# Substitutions in a minibinder against methyltransferase G

The starting design was a helical minibinder of 75 residues, set against bacterial ribosomal RNA small subunit methyltransferase G. All structures and binding effects described here were computed with a model rather than measured.

Target sequence: MSKEEFIRLLETKGIFLKEFQIKQFQLYFKTLVEWNKKMNLTAITDEEEVYLKHFYDSLTIAFDFDFNNQSIIDVGAGAGFPSIPLKIVYPDLKITIVDSLTKRITFLNHLFQELALSDCKAISARAEEYAKDNREKCDIVMARAVAKLNILDELCLPLVKVGGYFLALKGLKADEELNEAKKGISILGGKVEKVVDFTLTNENHRSNIVIKKIKATPNKFPRMFAKIKKQPL

Starting design: SVRAVVNEIERYIENLGRLREIYERGRISPEQLRQVLRRWARRMRRRARENPDRDVARAYRRFLRALRALLRAIG

Predicted structure:
């Protein structure tokens, strides 16, 4: 996906980038590749692959969900996906990235300055520990991670306020993971509102899952991470 | 705030104009355009309901007029 194709495809979705935002994406790519030489931020460094598999992929959730000025916690965002592409498009979003790897936090803080992003912060923490002081206060929690949905649900749903959303971006069709996670989502106070299956290319299947927080999560959740991983709900 | 909501609605009105331009140049299909317009109609209806204010209502009515004009243009 060239830069020009990226801009045109977003226009067909009603997303019209200003010149400043186009420059923010270009600088994001440049900064990402430069820092990736010093630390392993991503396996994808080809410009056209970054525009497709990182930038455009991150924005696909905006085709079926309304972003404006919400508070977002992005769990395990790595190099800032999906939340920072969304922040570029929707500059009034308030972003907190939670990641346990300090090197990623260093990169993200530099990136926020390079792109002139306000209301962005990166926290070095594990999600289940962060929830102790940040329970059910956030409008939206996001995750684009390889972990199974039933693990992500227990990490993320305790952070979501009642009436808010957990948005899970999965790298394959979510049918089996949803079946396995259905009971745990209900226990955690969530309800699946929407599942959007699509392909980025013929070989890149995606599922964007919208989970509404309809009730408070019981105080015993999240459990210790070792238990979440070994015995997911 | 009221001002932030009015500004948001006004940005959508501007972007209706941009959608019309790319439609007239053949860069978006009628089906793609209708999908965007349905999403925007739902979003703006919700913003107006959540923010009962005379300036918000006026901006929302301007949005609806522009939306309806564009829908008529695609038949």

The binder lay with its first two helices against the target. From helix 1, N15, R18, L19 and I22 gathered around the target's F16, an aromatic loop residue, while I28 in the binder's connecting loop rested on target T12. From helix 2, V36 and W40 covered the target's K13–G14 stretch, R39 hydrogen-bonded to the target backbone, and R43 and R46 formed salt bridges with target D66.

## Step 1: N15→V/R18→W/R46→V

Binder N15 and R18 both touched target F16, and binder R46 paired with target D66. With these substitutions introduced, predicted affinity fell sharply. The variant could not be placed reliably on the target. Replacing polar side chains with hydrophobic ones may have disturbed both helices, but no single change could be blamed.

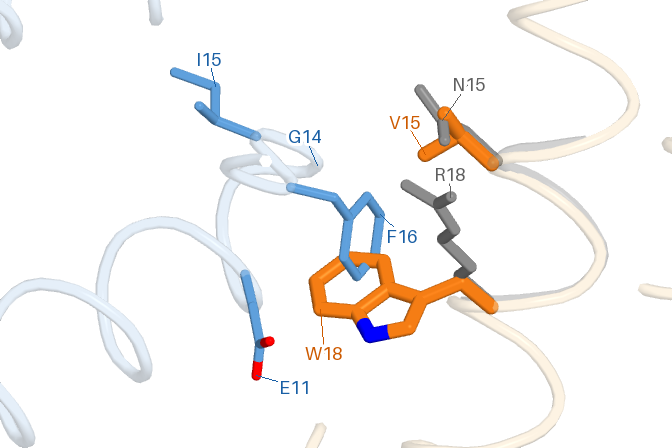
R18→W and N15→V laid onto the earlier pose near target E11 and F16, with old side chains gray, new ones orange and target residues blue. In every panel, a dashed line is a polar contact in that particular model; the text counts only contacts that most of the models share.

## Step 2: R43→Q

In binder helix 2, R43 bonded to the backbone of target A62 and paired with target D66. The variant's modelled engagement with the target intensified, and it became the current lead. Glutamine still leaned on D66 but gave up both polar interactions, so the contacts do not explain the gain.

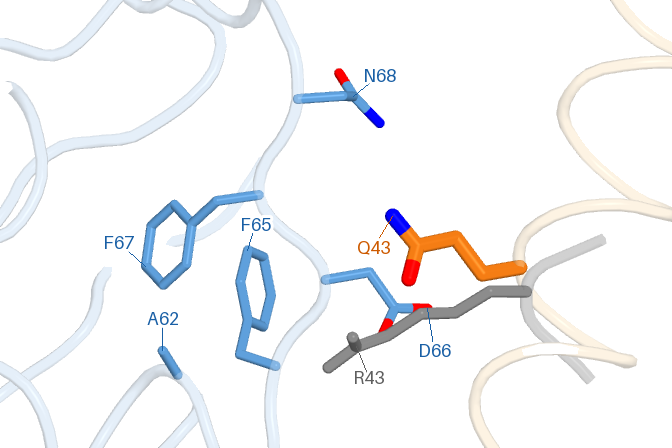
R43→Q beside target A62, D66 and N68.

## Step 3: N15→V

This substitution changed only binder N15, the helix 1 asparagine lying against target F16. It greatly weakened predicted affinity, leaving no dependable binding arrangement. Valine is more hydrophobic, but it branches close to the backbone and lacks asparagine's flat amide, which may fit better beside the ring.

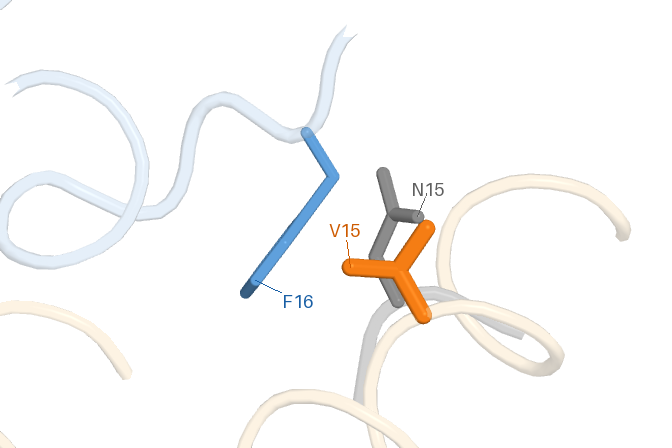
N15→V laid onto the earlier pose beside target F16.

## Step 4: R39→T

Binder R39 reached from helix 2 to hydrogen-bond with the backbone of target F63. Grafting R39→T onto the current lead loosened its predicted grip considerably. Threonine made no lasting contact, the binder shifted, and its R27 lost a salt bridge with target E11. The short side chain probably could not span the gap that arginine had crossed.

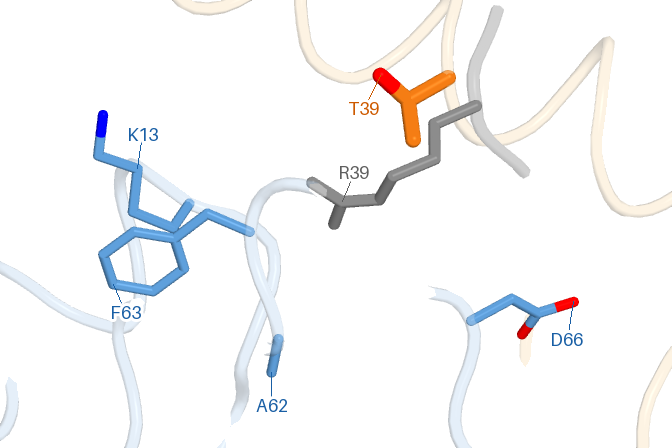
R39→T with target K13, A62, F63 and D66.

## Step 5: R11→N/L19→R/W40→L

In helix 1, binder R11 paired with target D92 and binder L19 touched target F16; in helix 2, W40 covered target G14. The variant looked like a much worse binder than the current lead in the prediction, and its position was uncertain. A charge pushed against F16 is a plausible cause, though L19→R was not tested alone.

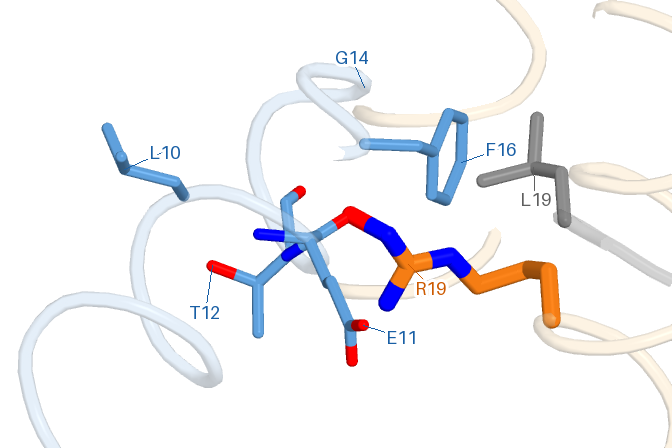
L19→R near target E11, G14 and F16.

## Step 6: I28→H

The binder's loop residue I28 sat against target T12. With histidine introduced, computed affinity dropped steeply. The new ring only grazed T12, and neighboring binder R27 lost its bridge to target E11. Fresh contacts from helix 2 to target F63 and D66 did not compensate. An aliphatic side chain here probably helps seat the loop.

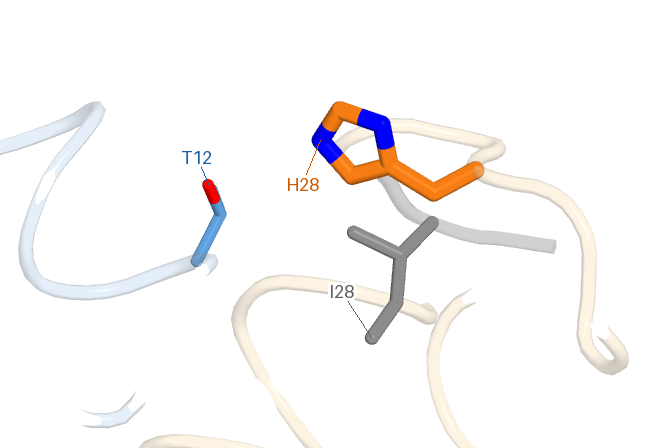
I28→H at target T12, with the old binder laid onto the new pose.

## Step 7: R46→K

Binder R46, in helix 2, formed a salt bridge with target D66. The lysine variant's predicted engagement remained about steady, and it was not kept. Lysine preserved the charge but found no regular partner, suggesting that this particular bridge contributed little.

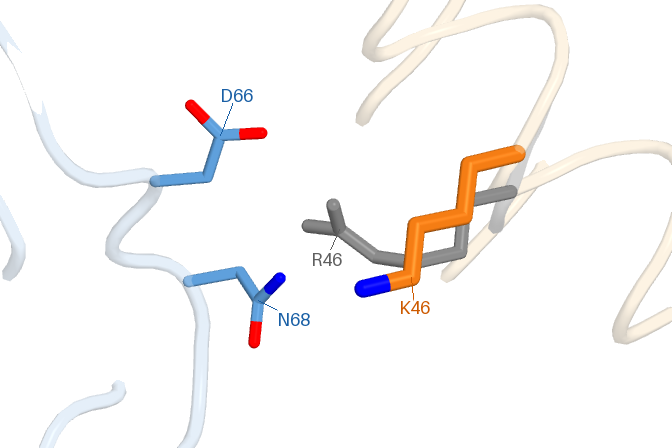
R46→K near target D66 and N68.

## Step 8: R11→E/R25→E/W40→Y

Binder R11 paired with target D92, binder R25 in helix 1 had no consistent contact, and binder W40 lay over target G14. Together, the substitutions improved predicted affinity, and all were carried into the current lead.

The binder's new E11 paired with target K18, while its E25 stayed free. Its Y40 still covered target G14 and added a backbone hydrogen bond there, as a tyrosine hydroxyl can. Elsewhere, binder R27 bonded to the backbone of target R8, binder V36 regained contact with G14, and binder R42 paired with target D66. Any of these could have helped.

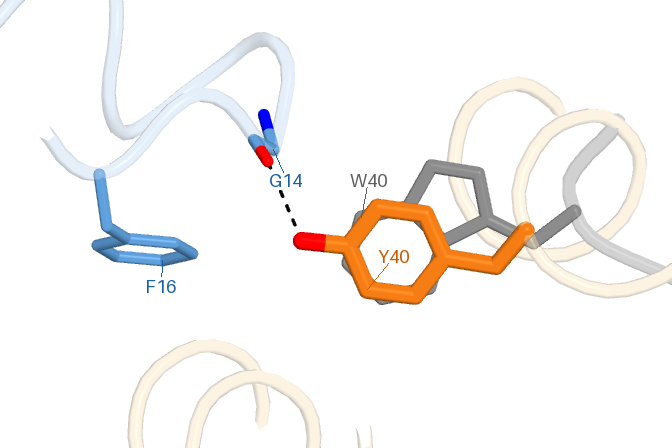
W40→Y beside target G14 and F16.

## Step 9: Q43→L

By now, binder Q43 only brushed target F67 and Y90. Grafting leucine onto the current lead left its modelled grip essentially unchanged, so glutamine stayed. Leucine settled against target N68, a polar neighbor that probably offered little reward for added hydrophobic surface.

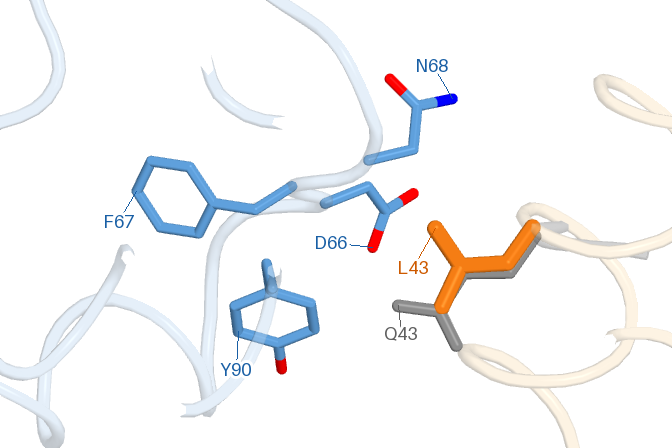
Q43→L among target D66, F67, N68 and Y90.

## Step 10: N15→Y/R27→Y/Q43→W

Binder N15 touched target F16, and binder Q43 skimmed target F67 and Y90. The binder's loop residue R27 bonded to the backbone of target R8, despite their like charges, and paired with target E11. This variant looked like a far poorer binder in the model, which found no convincing placement. The bulky rings may have crowded the interface, and losing R27's polar bonds may have added to the cost.

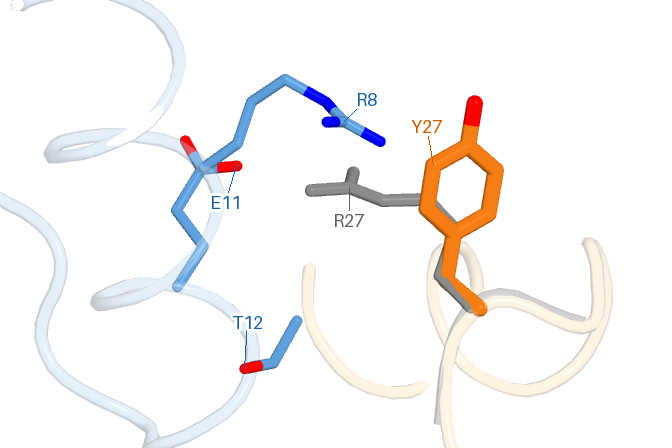
R27→Y laid onto the earlier pose near target R8, E11 and T12.

## Step 11: R18→F/L19→N/R27→T

Binder R18 and L19 flanked target F16, while binder R18 and R27 both paired with target E11. With all three replaced, predicted affinity plunged. The binder adopted a different pose, with its F18 on target A145, its N19 scarcely reaching target A43, and its T27 bonding to target K53 and R206. Removing so much of the hold around E11 and F16 probably undermined the original site.

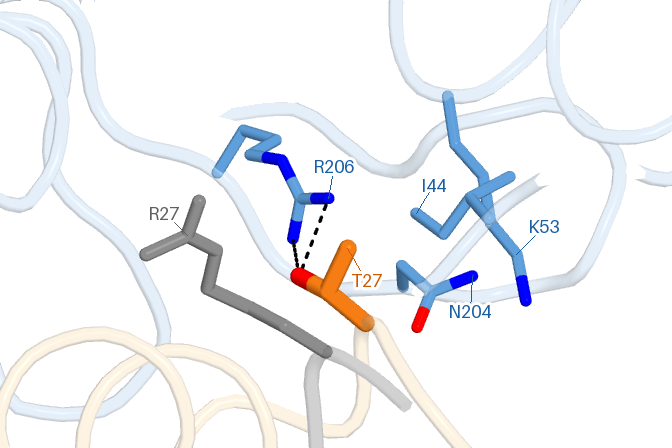
R27→T near target K53 and R206, with the old binder laid onto the new pose.

## Step 12: Q35→K

Binder Q35, in helix 2, had no stable contact with the target. The lysine variant's computed engagement strengthened, making it the current lead. K35 formed a salt bridge with target D64. Its length and positive charge apparently let it use an acidic residue that neutral glutamine had left unengaged.

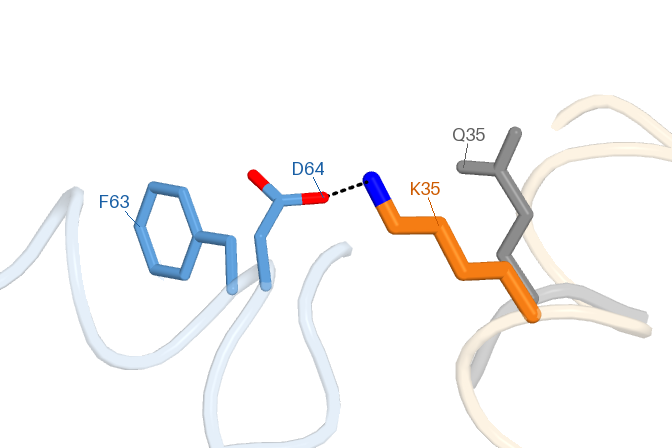
Q35→K beside target F63 and D64.

## Step 13: E14→D/I28→V/A41→G

Binder E14 in helix 1 and A41 in helix 2 had no persistent target partners, while binder I28 rested on target T12. The substitutions left predicted affinity roughly as it was and were not retained. Valine still touched T12, the other two positions stayed unengaged, and binder V36 slipped off target G14 at little apparent cost.

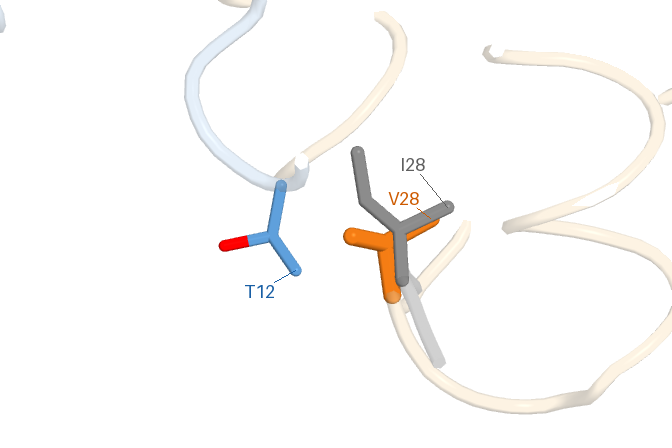
I28→V, from the combined variant, at target T12.

## Step 14: I28→V

Here binder I28, the loop's contact with target T12, was changed alone. Grafting in valine left the predicted grip about the same, and the current lead kept isoleucine. Again the T12 contact survived while binder V36 lost target G14. Unlike histidine, valine shares isoleucine's branched hydrocarbon character, which seems sufficient here.

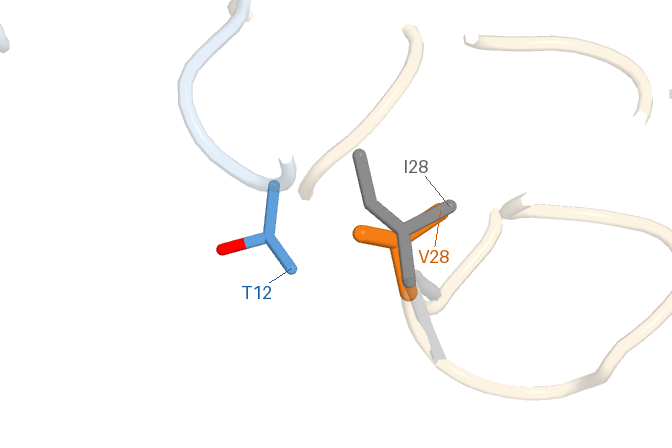
I28→V alone at target T12.

## Step 15: E11→K/R18→E/R47→K

The binder's E11, R18 and helix 2 residue R47 formed salt bridges with the target's K18, E11 and D92, respectively. In the prediction, the variant looked like a much weaker binder than the current lead.

Binder K11 and K47 found new partners in target D92 and D66. Binder E18 still touched target F16 but lost its bridge, and binder R27 and R39 lost their backbone bonds to target R8 and F63. Repulsion between E18 and target E11 may have contributed, although the charge reversal was not isolated.

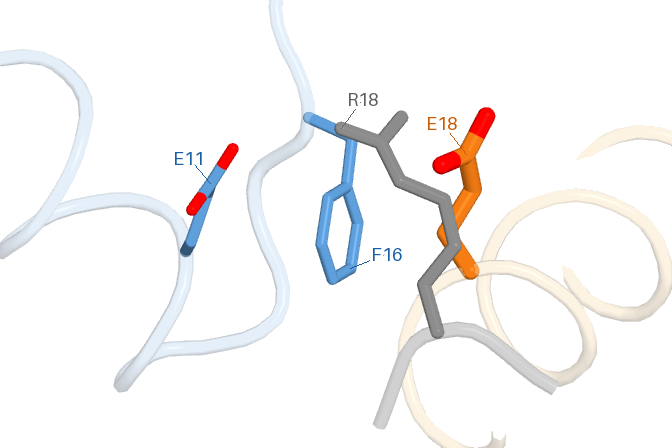
R18→E near target E11 and F16.

## Step 16: R18→N

Binder R18 both lay against target F16 and paired with target E11. With asparagine introduced, modelled affinity fell a long way. The F16 contact remained, but the bridge disappeared, as did binder R39's bond to target F63. Touching the ring was evidently insufficient; length, positive charge or both seemed to matter.

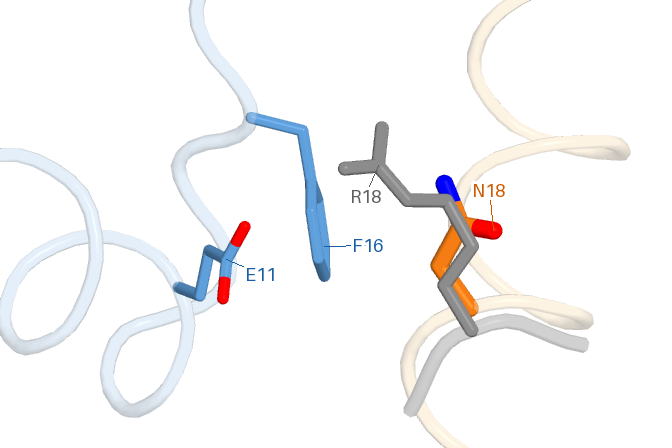
R18→N near target E11 and F16.

## Step 17: R18→K/Q32→E/D55→R

Binder R18 engaged target E11 and F16, binder Q32 in helix 2 lightly met target T12 and K13, and binder D55 in helix 3 had no regular contact. The variant's predicted engagement held about level, and it was not adopted.

Binder K18 touched F16 without a steady bridge, and neither E32 nor R55 held onto the target. Unless those substitutions compensated, a long, positive side chain at position 18 probably mattered more than the specific salt bridge.

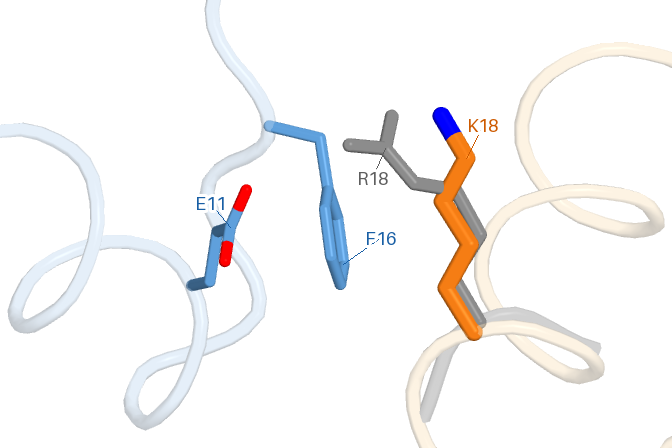
R18→K near target E11 and F16.

## The resulting design: R11→E/R25→E/Q35→K/W40→Y/R43→Q

The best design emerged at step 12 and included the substitutions from steps 2 and 8. It was predicted to bind far better than the start, with a confidently modelled interface.

Final sequence: SVRAVVNEIEEYIENLGRLREIYEEGRISPEQLRKVLRRYARQMRRRARENPDRDVARAYRRFLRALRALLRAIG

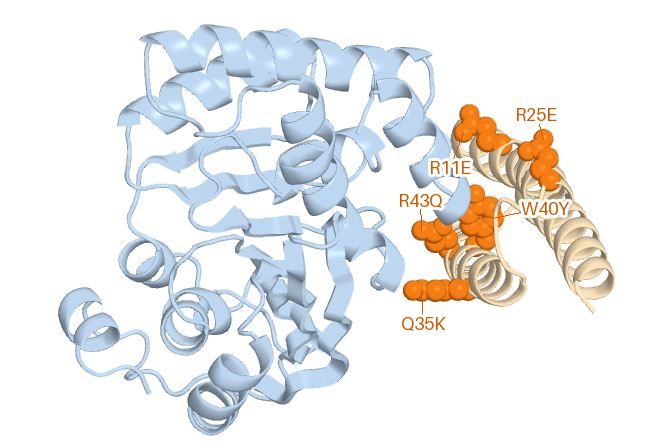
The whole final complex, with the target pale blue, the binder pale orange and side chains that differ from the start as orange spheres.

## What this target wants from a binder

The predictions favor a close fit around target F16, supplied by binder N15, R18, L19 and I22. Position 15 preferred asparagine to valine, and position 18 appeared to need a long, positive side chain. Keeping position 19 hydrophobic looks prudent, although it changed only in combinations. In the binder's loop, isoleucine or valine at 28 suited target T12, with R27 alongside to engage target R8 and E11.

On helix 2, the predictions favor R39 reaching the target backbone and K35 pairing with target D64. Binder Y40 over target G14 and binder E11 opposite target K18 belonged to a favorable set whose individual contributions remain unknown. Binder positions 43 and 46 were more permissive, accepting glutamine or leucine and arginine or lysine, respectively.

The changes to avoid in the binder are short, neutral residues at 18 or 39, valine at 15, histidine at 28, and wholesale replacement of the residues facing target E11 and F16. New contacts elsewhere did not restore predicted binding in the variants that lost these anchors.